The surface this nanobody covers on the bacterial tellurite resistance protein TerB combines hydrophobic and aromatic side chains, carried on helices, with a neighboring acidic loop. All structures and binding effects here are model predictions, and experiments might show something different.

Target sequence: MSSQNDHSRSQYHDAFSAIMKITFRDGDTTEDEKVFLKYLATKLGISDAEYKTISDNYMKQAIEAPYTYTERLENFYKVVQVIYEDKDIEGKHQSMWLERMAKAMGFNPSNVQYIVAKSLTLFKDGTDLASYKEAIKNMNS

Starting nanobody: QLQLVESGGGLVQAGGSMRLSCAASRNILLKFMGWHRQAPGKQRELVAKIEKEEITYADSVKGRFTISRDNTKNTVYLQMNSLKVEDTAVYYCAAIHTLSDKEYWGQGTQVTVSS

Structure prediction before any mutation:
């Protein structure tokens, strides 16, 4: 059954909502994280009105159970995809923003550099979500 | 590559008005959009900018020029009123990428103000 606003929604509405919820789950959000979320919304076709609706809905809902490592990884995959595909973000800027977002999304700080470097290598080699998850989980075992 | 597409230049009589437009060719977030101009034999100078919601004007255009932005179209406008002959220049749109600080420049549009 379609939601009340289906024809005003980006096809990425649910994915963006999940990323925002994961990023905000510990409460505090830095200005860099807000800047990145606006960037991500733009790249995913999330209008300013849709962004406000998602943000307002999150602030009104009860705190959800913590996301699992696998769920965080699935959502981080989309973040890596957006950054990797952006021709105007290269080199150290890719790593810098992905590391910031990995930390914000609850990945262990001691593993963030390794996860980001591996993620970028996997995308360079042509990964999909299933292969990505397997490769990252094996790295951390 | 991001391209900035300028429009709206041309010939106008002194005292007249003209509106310049600059649109980004892709849907990306820009932390800076603005206008520079270069008159013959002069160095390029900032005319107006929007950066982090703050608007800045060159002293020579305050009160006559207005910059505005349409976020839904990734477009910035420069409304130029009470034009003077010394406003004659090539006007360049410029922008800065939010995440990478990469600078983008348009090819420029000629504005000629005749007496």
């Amino acid at each position: 059954m379609s939601s009340q606003n289906d024809h005003s929604r980006s096809q990425y509405h649910d994915a963006f909502s999940a990323i925002m919820k994961i990023t905000f789950r510990d409460g505090d959000t830095t200005e860099d994280e807000k800047v990145f979320l606006k960037y991500l919304a733009t790249k995913l076709g999330i209008s300013d009105a849709e962004y406000k609706t998602i943000s307002d809905n999150y602030m009104k809902q009860a705190i959800e159970a913590p996301y699992t490592y696998t769920e965080r990884l699935e959502n981080f995959y989309k973040v890596v995809q957006v950054i990797y595909e952006d021709k105007d973000i290269e080199g150290k800027h890719q790593s810098m923003w992905l590391e910031r977002m990995a930390k914000a999304m609850g990945f262990n700080p001691s593993n963030v550099q390794y996860i980001v470097a591996k993620s970028l290598t996997l995308f360079k080699d042509g990964t999909d979500l299933a292969s990505y998850k397997e490769a990252i989980k094996n790295m951390n075992s | 590559q991001l391209q900035l597409v300028e429009s709206g230049g041309g010939l106008v009589q002194a005292g007249g008005s003209m509106r310049l437009s600059c649109a980004a060719s892709r849907n990306i977030l820009l932390k800076f959009m603005g206008w520079h101009r270069q008159a013959p034999g002069k160095q390029r100078e900032l005319v107006a900018k929007i950066e982090k919601e703050e608007i800045t004007y060159a002293d020579s255009v305050k009160g006559r020029f207005t910059i505005s932005r349409d976020n839904t179209k990734n477009t910035v406008y420069l409304q130029m009123n009470s034009l003077k002959v010394e406003d004659t220049a090539v006007y360049y749109c410029a922008a800065i990428h939010t995440l990478s600080d990469k600078e983008y420049w348009g090819q420029g549009t000629q504005v000629t103000v005749s007496s």

Residues are numbered sequentially along each chain, not by an antibody scheme. At the start, the binder's CDR3 loop sets Leu99 among the target's hydrophobic residues, while its His97, Ser100, Lys102 and Tyr104 gather around target Asp88. In CDR1, Arg26 forms a salt bridge with that aspartate. Each design changes the incumbent, meaning the best binder so far.

## Design 1: Lys31Phe/Glu54Ser/Asp101Lys

Binder Lys31 in CDR1, Glu54 in CDR2 and Asp101 in CDR3 have no lasting contact with the target. What does Lys31Phe/Glu54Ser/Asp101Lys do?

Result: Predicted binding is reduced. The binder cannot be placed reliably, and the loss cannot be assigned to any one change from this design alone.

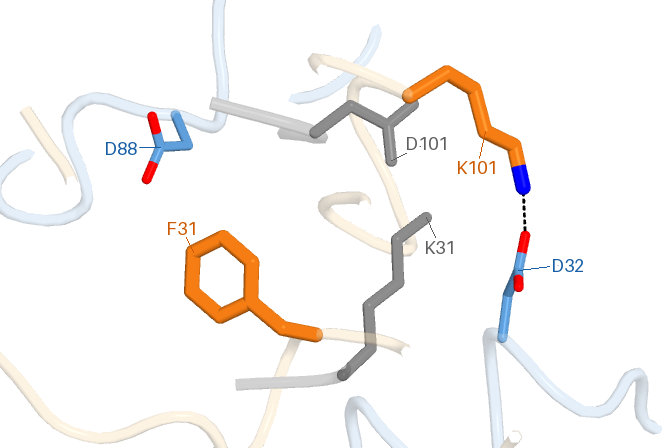
Asp101Lys and Lys31Phe are shown with target Asp32 and Asp88, with old side chains in gray, new ones in orange and target residues in blue. Only one of the repeated predictions is pictured each time, with dashes for its possible hydrogen bonds; the text follows the consensus of the predictions, so the two can differ.

## Design 2: Leu99Phe

In CDR3, Leu99 nestles against target Phe36, Tyr39, Ile89 and Trp97, and its backbone hydrogen-bonds to Trp97. How does Leu99Phe fare in this aromatic company?

Result: It ranks worse, and its position on the target is uncertain. A rigid, larger ring may fit the space less well than branched leucine.

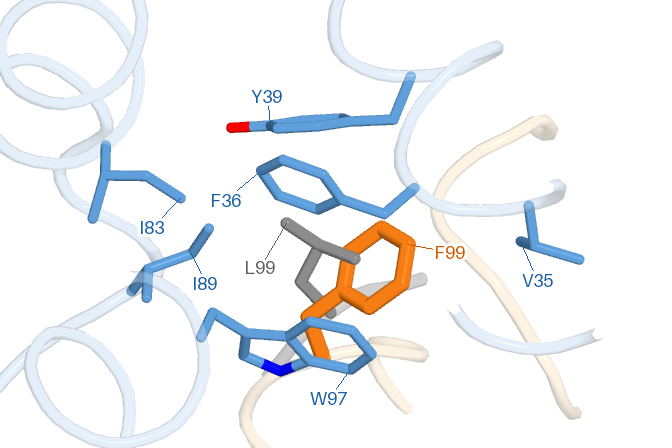
Leu99Phe is shown among target residues including Phe36, Tyr39, Ile89 and Trp97.

## Design 3: Lys31Phe

Binder Lys31 has no steady partner on the target. What happens when Lys31Phe alone exchanges its charge for a ring?

Result: Predicted affinity falls. No dependable bound structure emerges to show why.

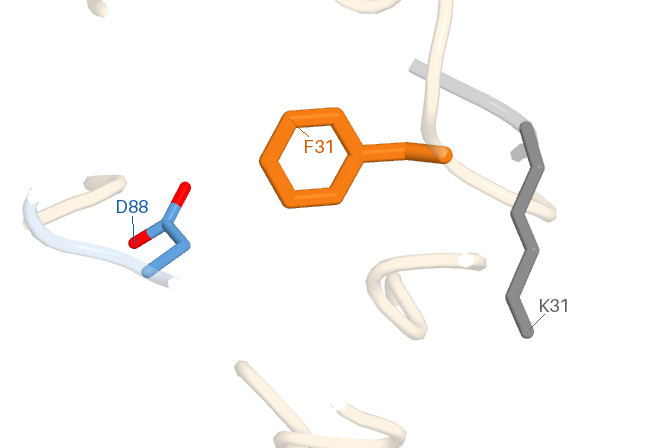
Lys31Phe is shown with target Asp88.

## Design 4: Lys52Gly

Lys52 in CDR2 also makes no persistent target contact. Does removing its side chain with Lys52Gly matter?

Result: The design ranks lower and has no well-defined binding mode. Glycine may loosen the loop, though no contacts establish this.

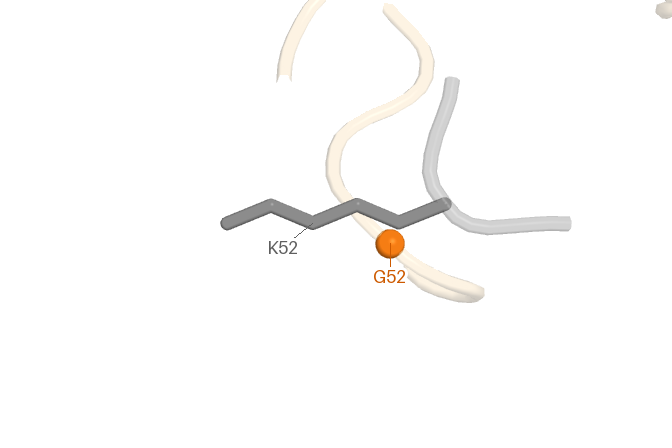
Lys52Gly is shown, with no target residue near enough to draw.

## Design 5: Lys31Phe/Phe32Ser/Glu51Thr

Lys31 and Phe32 in CDR1 and Glu51 in CDR2 all lack steady target contacts. How does Lys31Phe/Phe32Ser/Glu51Thr compare with the incumbent?

Result: Predicted affinity decreases. The modelled complex is too uncertain to separate the three effects.

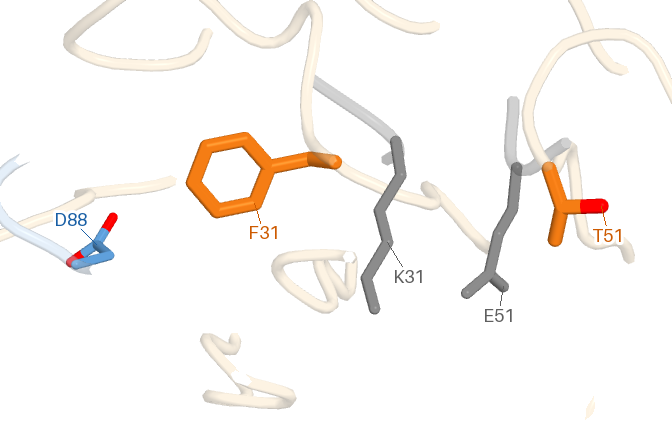
Lys31Phe and Glu51Thr are shown with target Asp88.

## Design 6: Glu54Ser

Binder Glu54 holds no lasting contact with TerB. What follows when Glu54Ser removes its negative charge?

Result: Predicted binding is essentially unchanged. Serine finds no partner either, which probably explains the indifference, and the change is not kept.

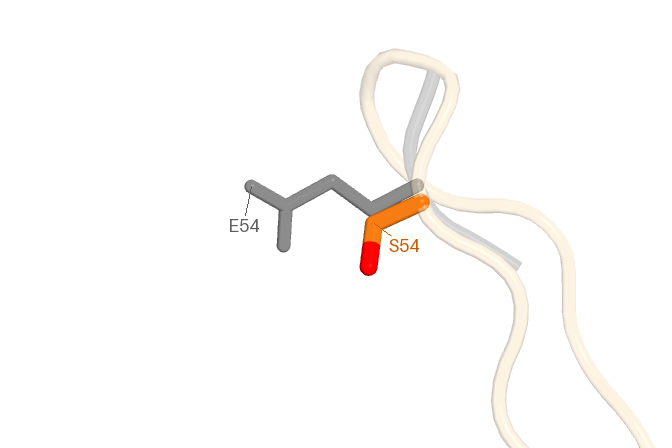
Glu54Ser is shown, with no target residue close by.

## Design 7: Ser100Met

Ser100 in CDR3 hydrogen-bonds to the backbone of target Asp88 and rests against target His93. What does the longer, nonpolar side chain of Ser100Met do here?

Result: This design ranks worse, with no reliable placement. Methionine lacks a hydroxyl, so losing the hydrogen bond is a plausible cause.

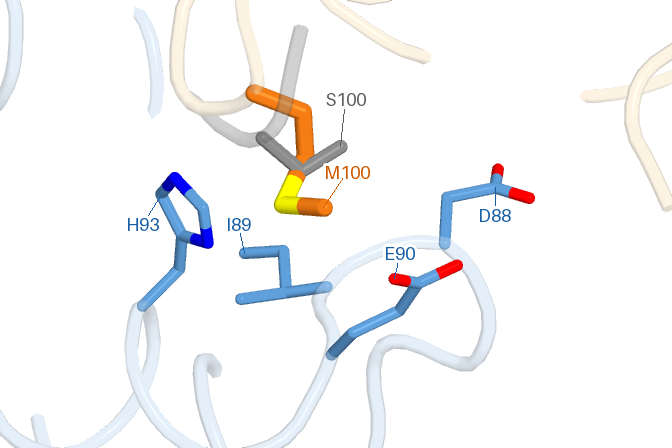
Ser100Met is shown with target Asp88, Ile89, Glu90 and His93.

## Design 8: Leu29Ile

Leu29 in CDR1 lies against target Lys38 and Tyr39. Does moving its branch point with Leu29Ile make a difference?

Result: The design ranks about level with the incumbent and is set aside. Isoleucine touches target Tyr39 but not Lys38, and binder Tyr104 stops packing against target Asp88, suggesting that these lost contacts contribute little.

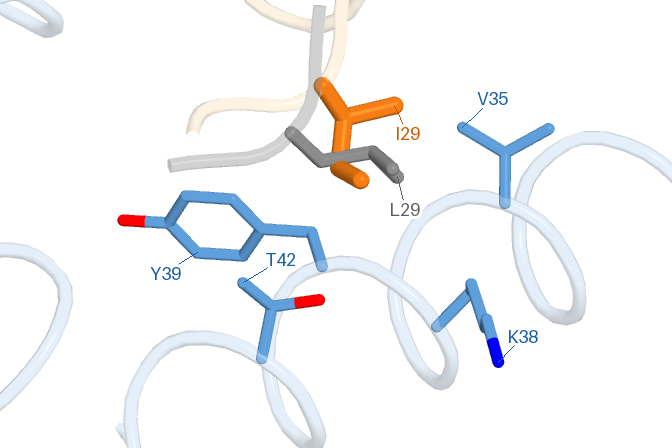
Leu29Ile is shown with target Val35, Lys38, Tyr39 and Thr42.

## Design 9: Ser100Tyr

Binder Ser100 touches target His93 and bonds to the backbone of target Asp88. How does Ser100Tyr, which carries a hydroxyl on a ring, compare?

Result: Predicted binding is reduced, and the bound arrangement is unresolved. Together with the methionine result, this suggests that the site suits a small polar side chain.

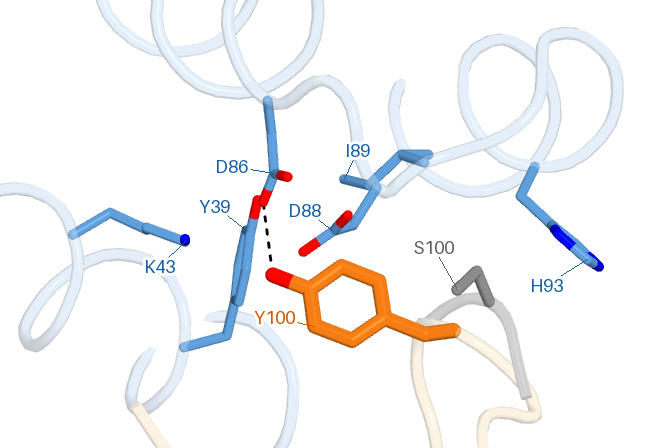
Ser100Tyr is shown with target residues including Asp86, Asp88, Ile89 and His93.

## Design 10: Phe32Ser

Phe32 in CDR1 does not steadily touch the target. What comes of making it small and polar with Phe32Ser?

Result: Predicted affinity rises, and this design becomes the incumbent. Ser32 makes no lasting target contact, and binder Tyr104 loses its packing against target Asp88, so the contacts do not explain the gain. An effect on loop shape is possible.

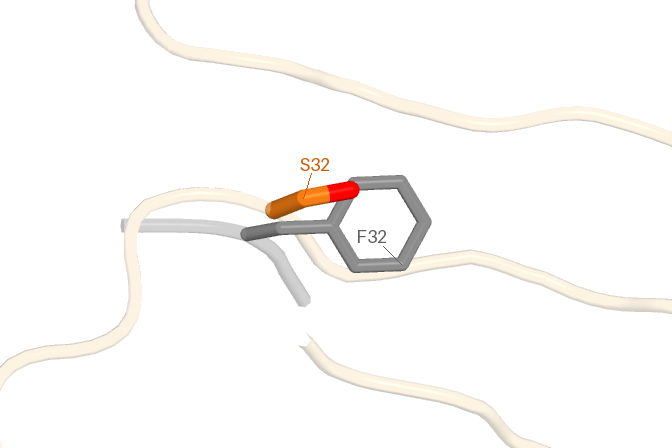
Phe32Ser is shown, with no target residue within drawing range.

## Design 11: Lys31Phe/Lys52Gly/Thr98Val

Binder Lys31 and Lys52 have no steady target partners, while Thr98 in CDR3 only grazes target Val35. With Ser32 in place, what does Lys31Phe/Lys52Gly/Thr98Val do?

Result: Predicted binding is improved, and all three changes are carried forward. The binder shifts on the target. Its Val98 packs against target Asp32 and Val35, Phe31 brushes target Asp88, and Gly52 lightly meets target Glu31 and Val35. Binder Leu30 now settles onto target Val35, Phe36 and Tyr39.

In exchange, binder Leu29 leaves target Lys38, Leu99 leaves target Tyr39, and Lys102 loses its salt bridge to target Asp88. Better hydrophobic coverage of the helix may outweigh these losses, but this design cannot credit any single change.

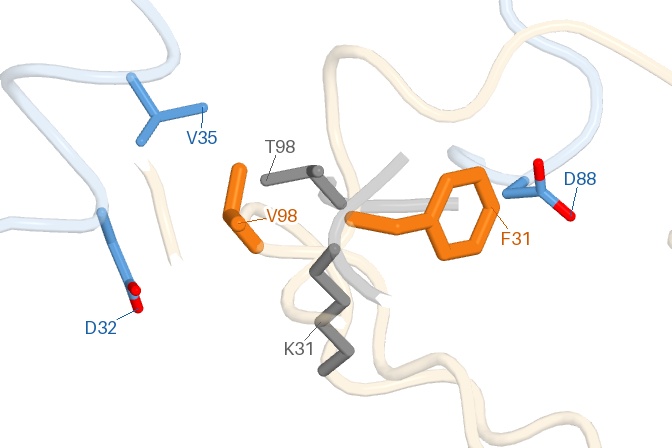
Thr98Val and Lys31Phe are shown with target Asp32, Val35 and Asp88.

## Design 12: Phe31Lys

Binder Phe31 makes only glancing contact with target Asp88. What if Phe31Lys restores the original positive charge?

Result: The reversal ranks lower, so Phe31 stays. Lysine finds no steady partner, and the binder shifts again. Its Leu30 comes off the helix, its Leu29 and Leu99 regain their earlier contacts, and its Arg26 approaches the like-charged target Lys43. Phe31 may therefore support the arrangement that engages Leu30. That benefit appears to depend on the accompanying changes, since Lys31Phe alone lowers the starting binder's predicted affinity.

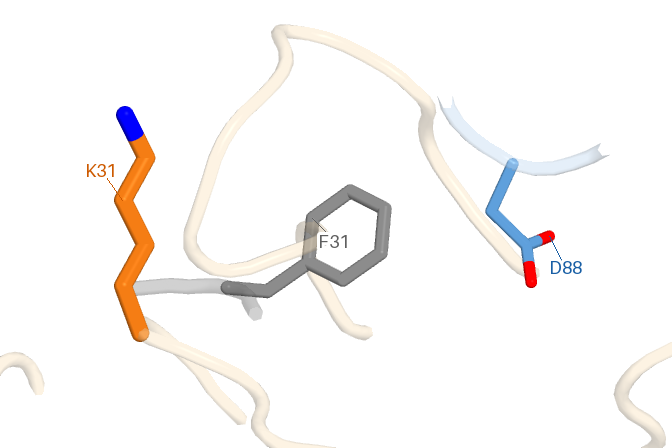
Phe31Lys is shown with target Asp88.

## Design 13: Glu51Thr

In the incumbent, binder Glu51 lies against target Glu31 and Asp32, hydrogen-bonding to the backbone of Asp32 while sitting near its negative charge. How does the shorter, neutral side chain of Glu51Thr fare?

Result: Predicted affinity increases, making this the incumbent. Thr51 keeps the contact with target Glu31 and gives up those with Asp32. Relief from charge repulsion probably outweighs the lost hydrogen bond. Design 5 includes this change and ranks worse, but its parent does not hold Glu51 against these acids.

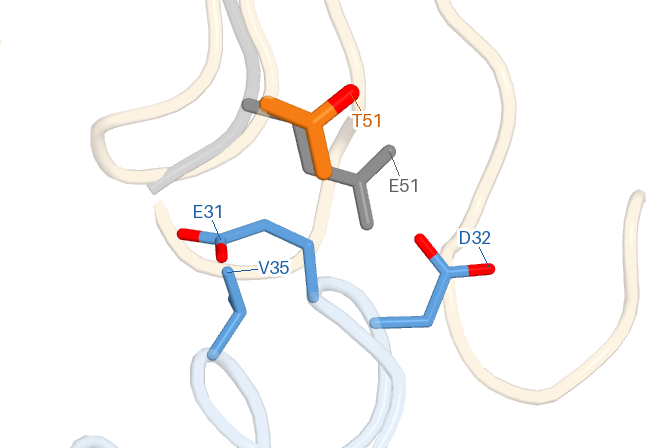
Glu51Thr is shown with target Glu31, Asp32 and Val35.

## Design 14: Glu54Ser

Binder Glu54 now rests against target Glu31, placing like charges together. What does Glu54Ser do in this setting?

Result: Predicted affinity stays about the same, and Glu54 is retained. Serine still touches target Glu31 without the repulsion. The contacts do not explain why removing this charge brings no clear gain.

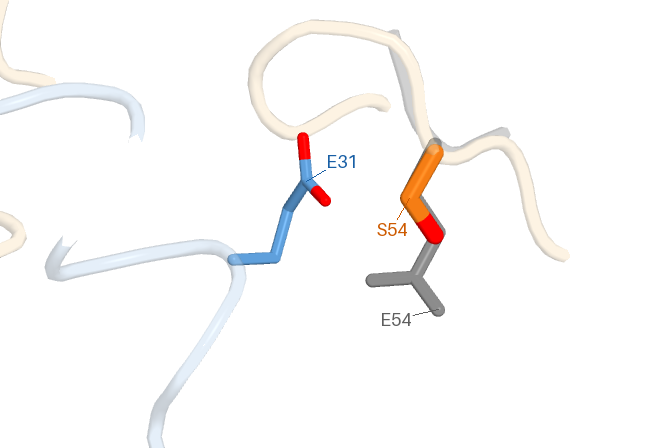
Glu54Ser is shown with target Glu31.

## Design 15: Leu30Met/Glu53Arg/Leu99Phe

Binder Leu30 covers target Val35, Phe36 and Tyr39, and the backbone of Glu53 in CDR2 hydrogen-bonds to target Glu31. Binder Leu99 contacts target Phe36, Ile89 and Trp97, with a backbone bond to the tryptophan. What is the effect of Leu30Met/Glu53Arg/Leu99Phe?

Result: The design ranks far worse, and no trustworthy complex emerges. Disturbed packing at the leucine positions is a plausible cause, though the changes are not separated here.

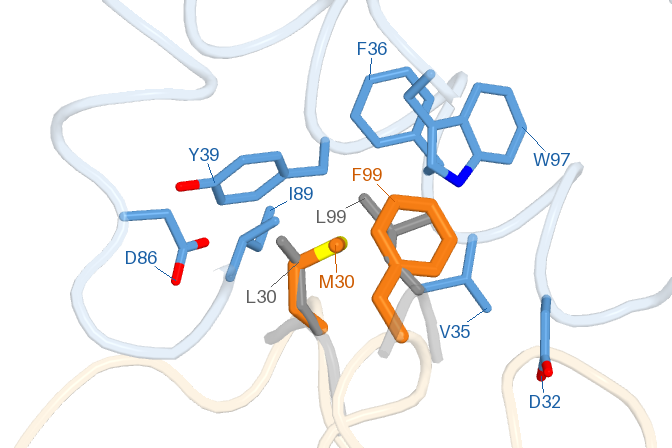
Leu99Phe and Leu30Met are shown with target residues including Val35, Phe36, Tyr39, Ile89 and Trp97.

## Design 16: Ile96Val

Ile96 in CDR3 has no persistent target contact. Does trimming a carbon with Ile96Val matter?

Result: Predicted binding is practically unchanged, and the incumbent stands. Valine does not engage the target either, so the interface probably feels little difference.

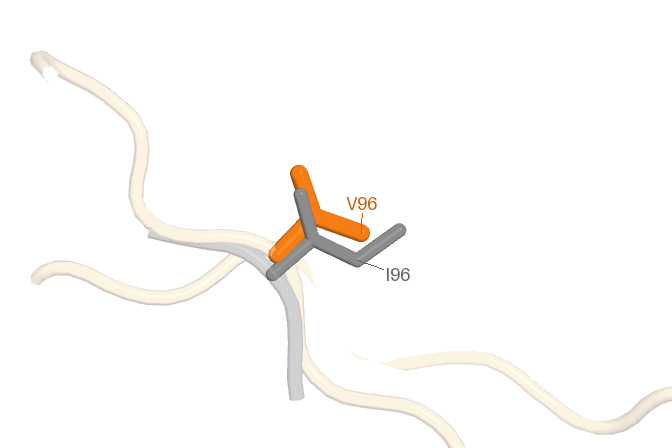
Ile96Val is shown, with no target residue near enough to appear.

## Design 17: Leu99Phe

Binder Leu99 sits against target Phe36, Ile89 and Trp97, its backbone bonded to Trp97. How does Leu99Phe alone fare in the present incumbent?

Result: Predicted affinity falls sharply. Phe99 still touches target Ile89 and Trp97 but loses Phe36 and the hydrogen bond. Binder His97 stops packing against target Asp86, and Ser100 against target His93. Binder Lys102 gains a salt bridge to target Glu90, and Asp101 moves away from the like-charged target Asp32, but these do not compensate. As in design 2, the ring is probably a poor fit, and it seems to displace its CDR3 neighbors.

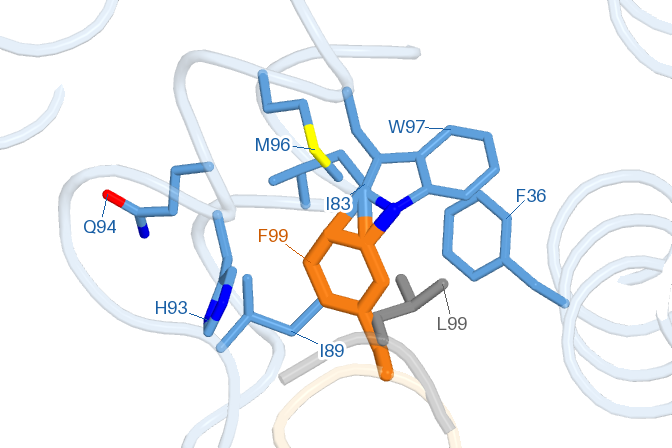
Leu99Phe is shown with target residues including Phe36, Ile89, His93 and Trp97.

## What the predictions favor

The best design overall is design 13, which carries Lys31Phe/Phe32Ser/Glu51Thr/Lys52Gly/Thr98Val. It ranks far better than the start, and its interface is predicted with confidence.

Final sequence: QLQLVESGGGLVQAGGSMRLSCAASRNILLFSMGWHRQAPGKQRELVAKITGEEITYADSVKGRFTISRDNTKNTVYLQMNSLKVEDTAVYYCAAIHVLSDKEYWGQGTQVTVSS

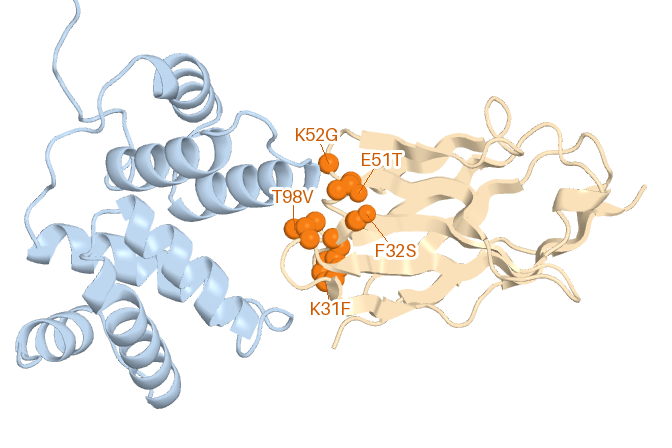
The final complex is shown with the target in pale blue, the binder in pale orange and the side chains that differ from the start as orange spheres.

The predictions favor aliphatic side chains over TerB's hydrophobic patch. Binder Leu99 fits against target Phe36, Ile89 and Trp97, while binder Leu29, Leu30 and Val98 cover the helix around target Val35 and Tyr39, although positions 30 and 98 are never changed alone. At the acidic loop, the favored design keeps a small Ser100 bonded to the target backbone, with binder Arg26 and Tyr104 engaging target Asp88 and binder His97 bonding to target Asp86.

Near target Glu31 and Asp32, the predictions prefer neutral threonine to glutamate at binder position 51, while position 54 accepts glutamate or serine. In CDR1 they favor Ser32, and favor Phe31 in the company of Ser32, Gly52 and Val98. They argue against introducing that phenylalanine on its own, against bulky side chains at binder position 100, and especially against replacing Leu99 with phenylalanine.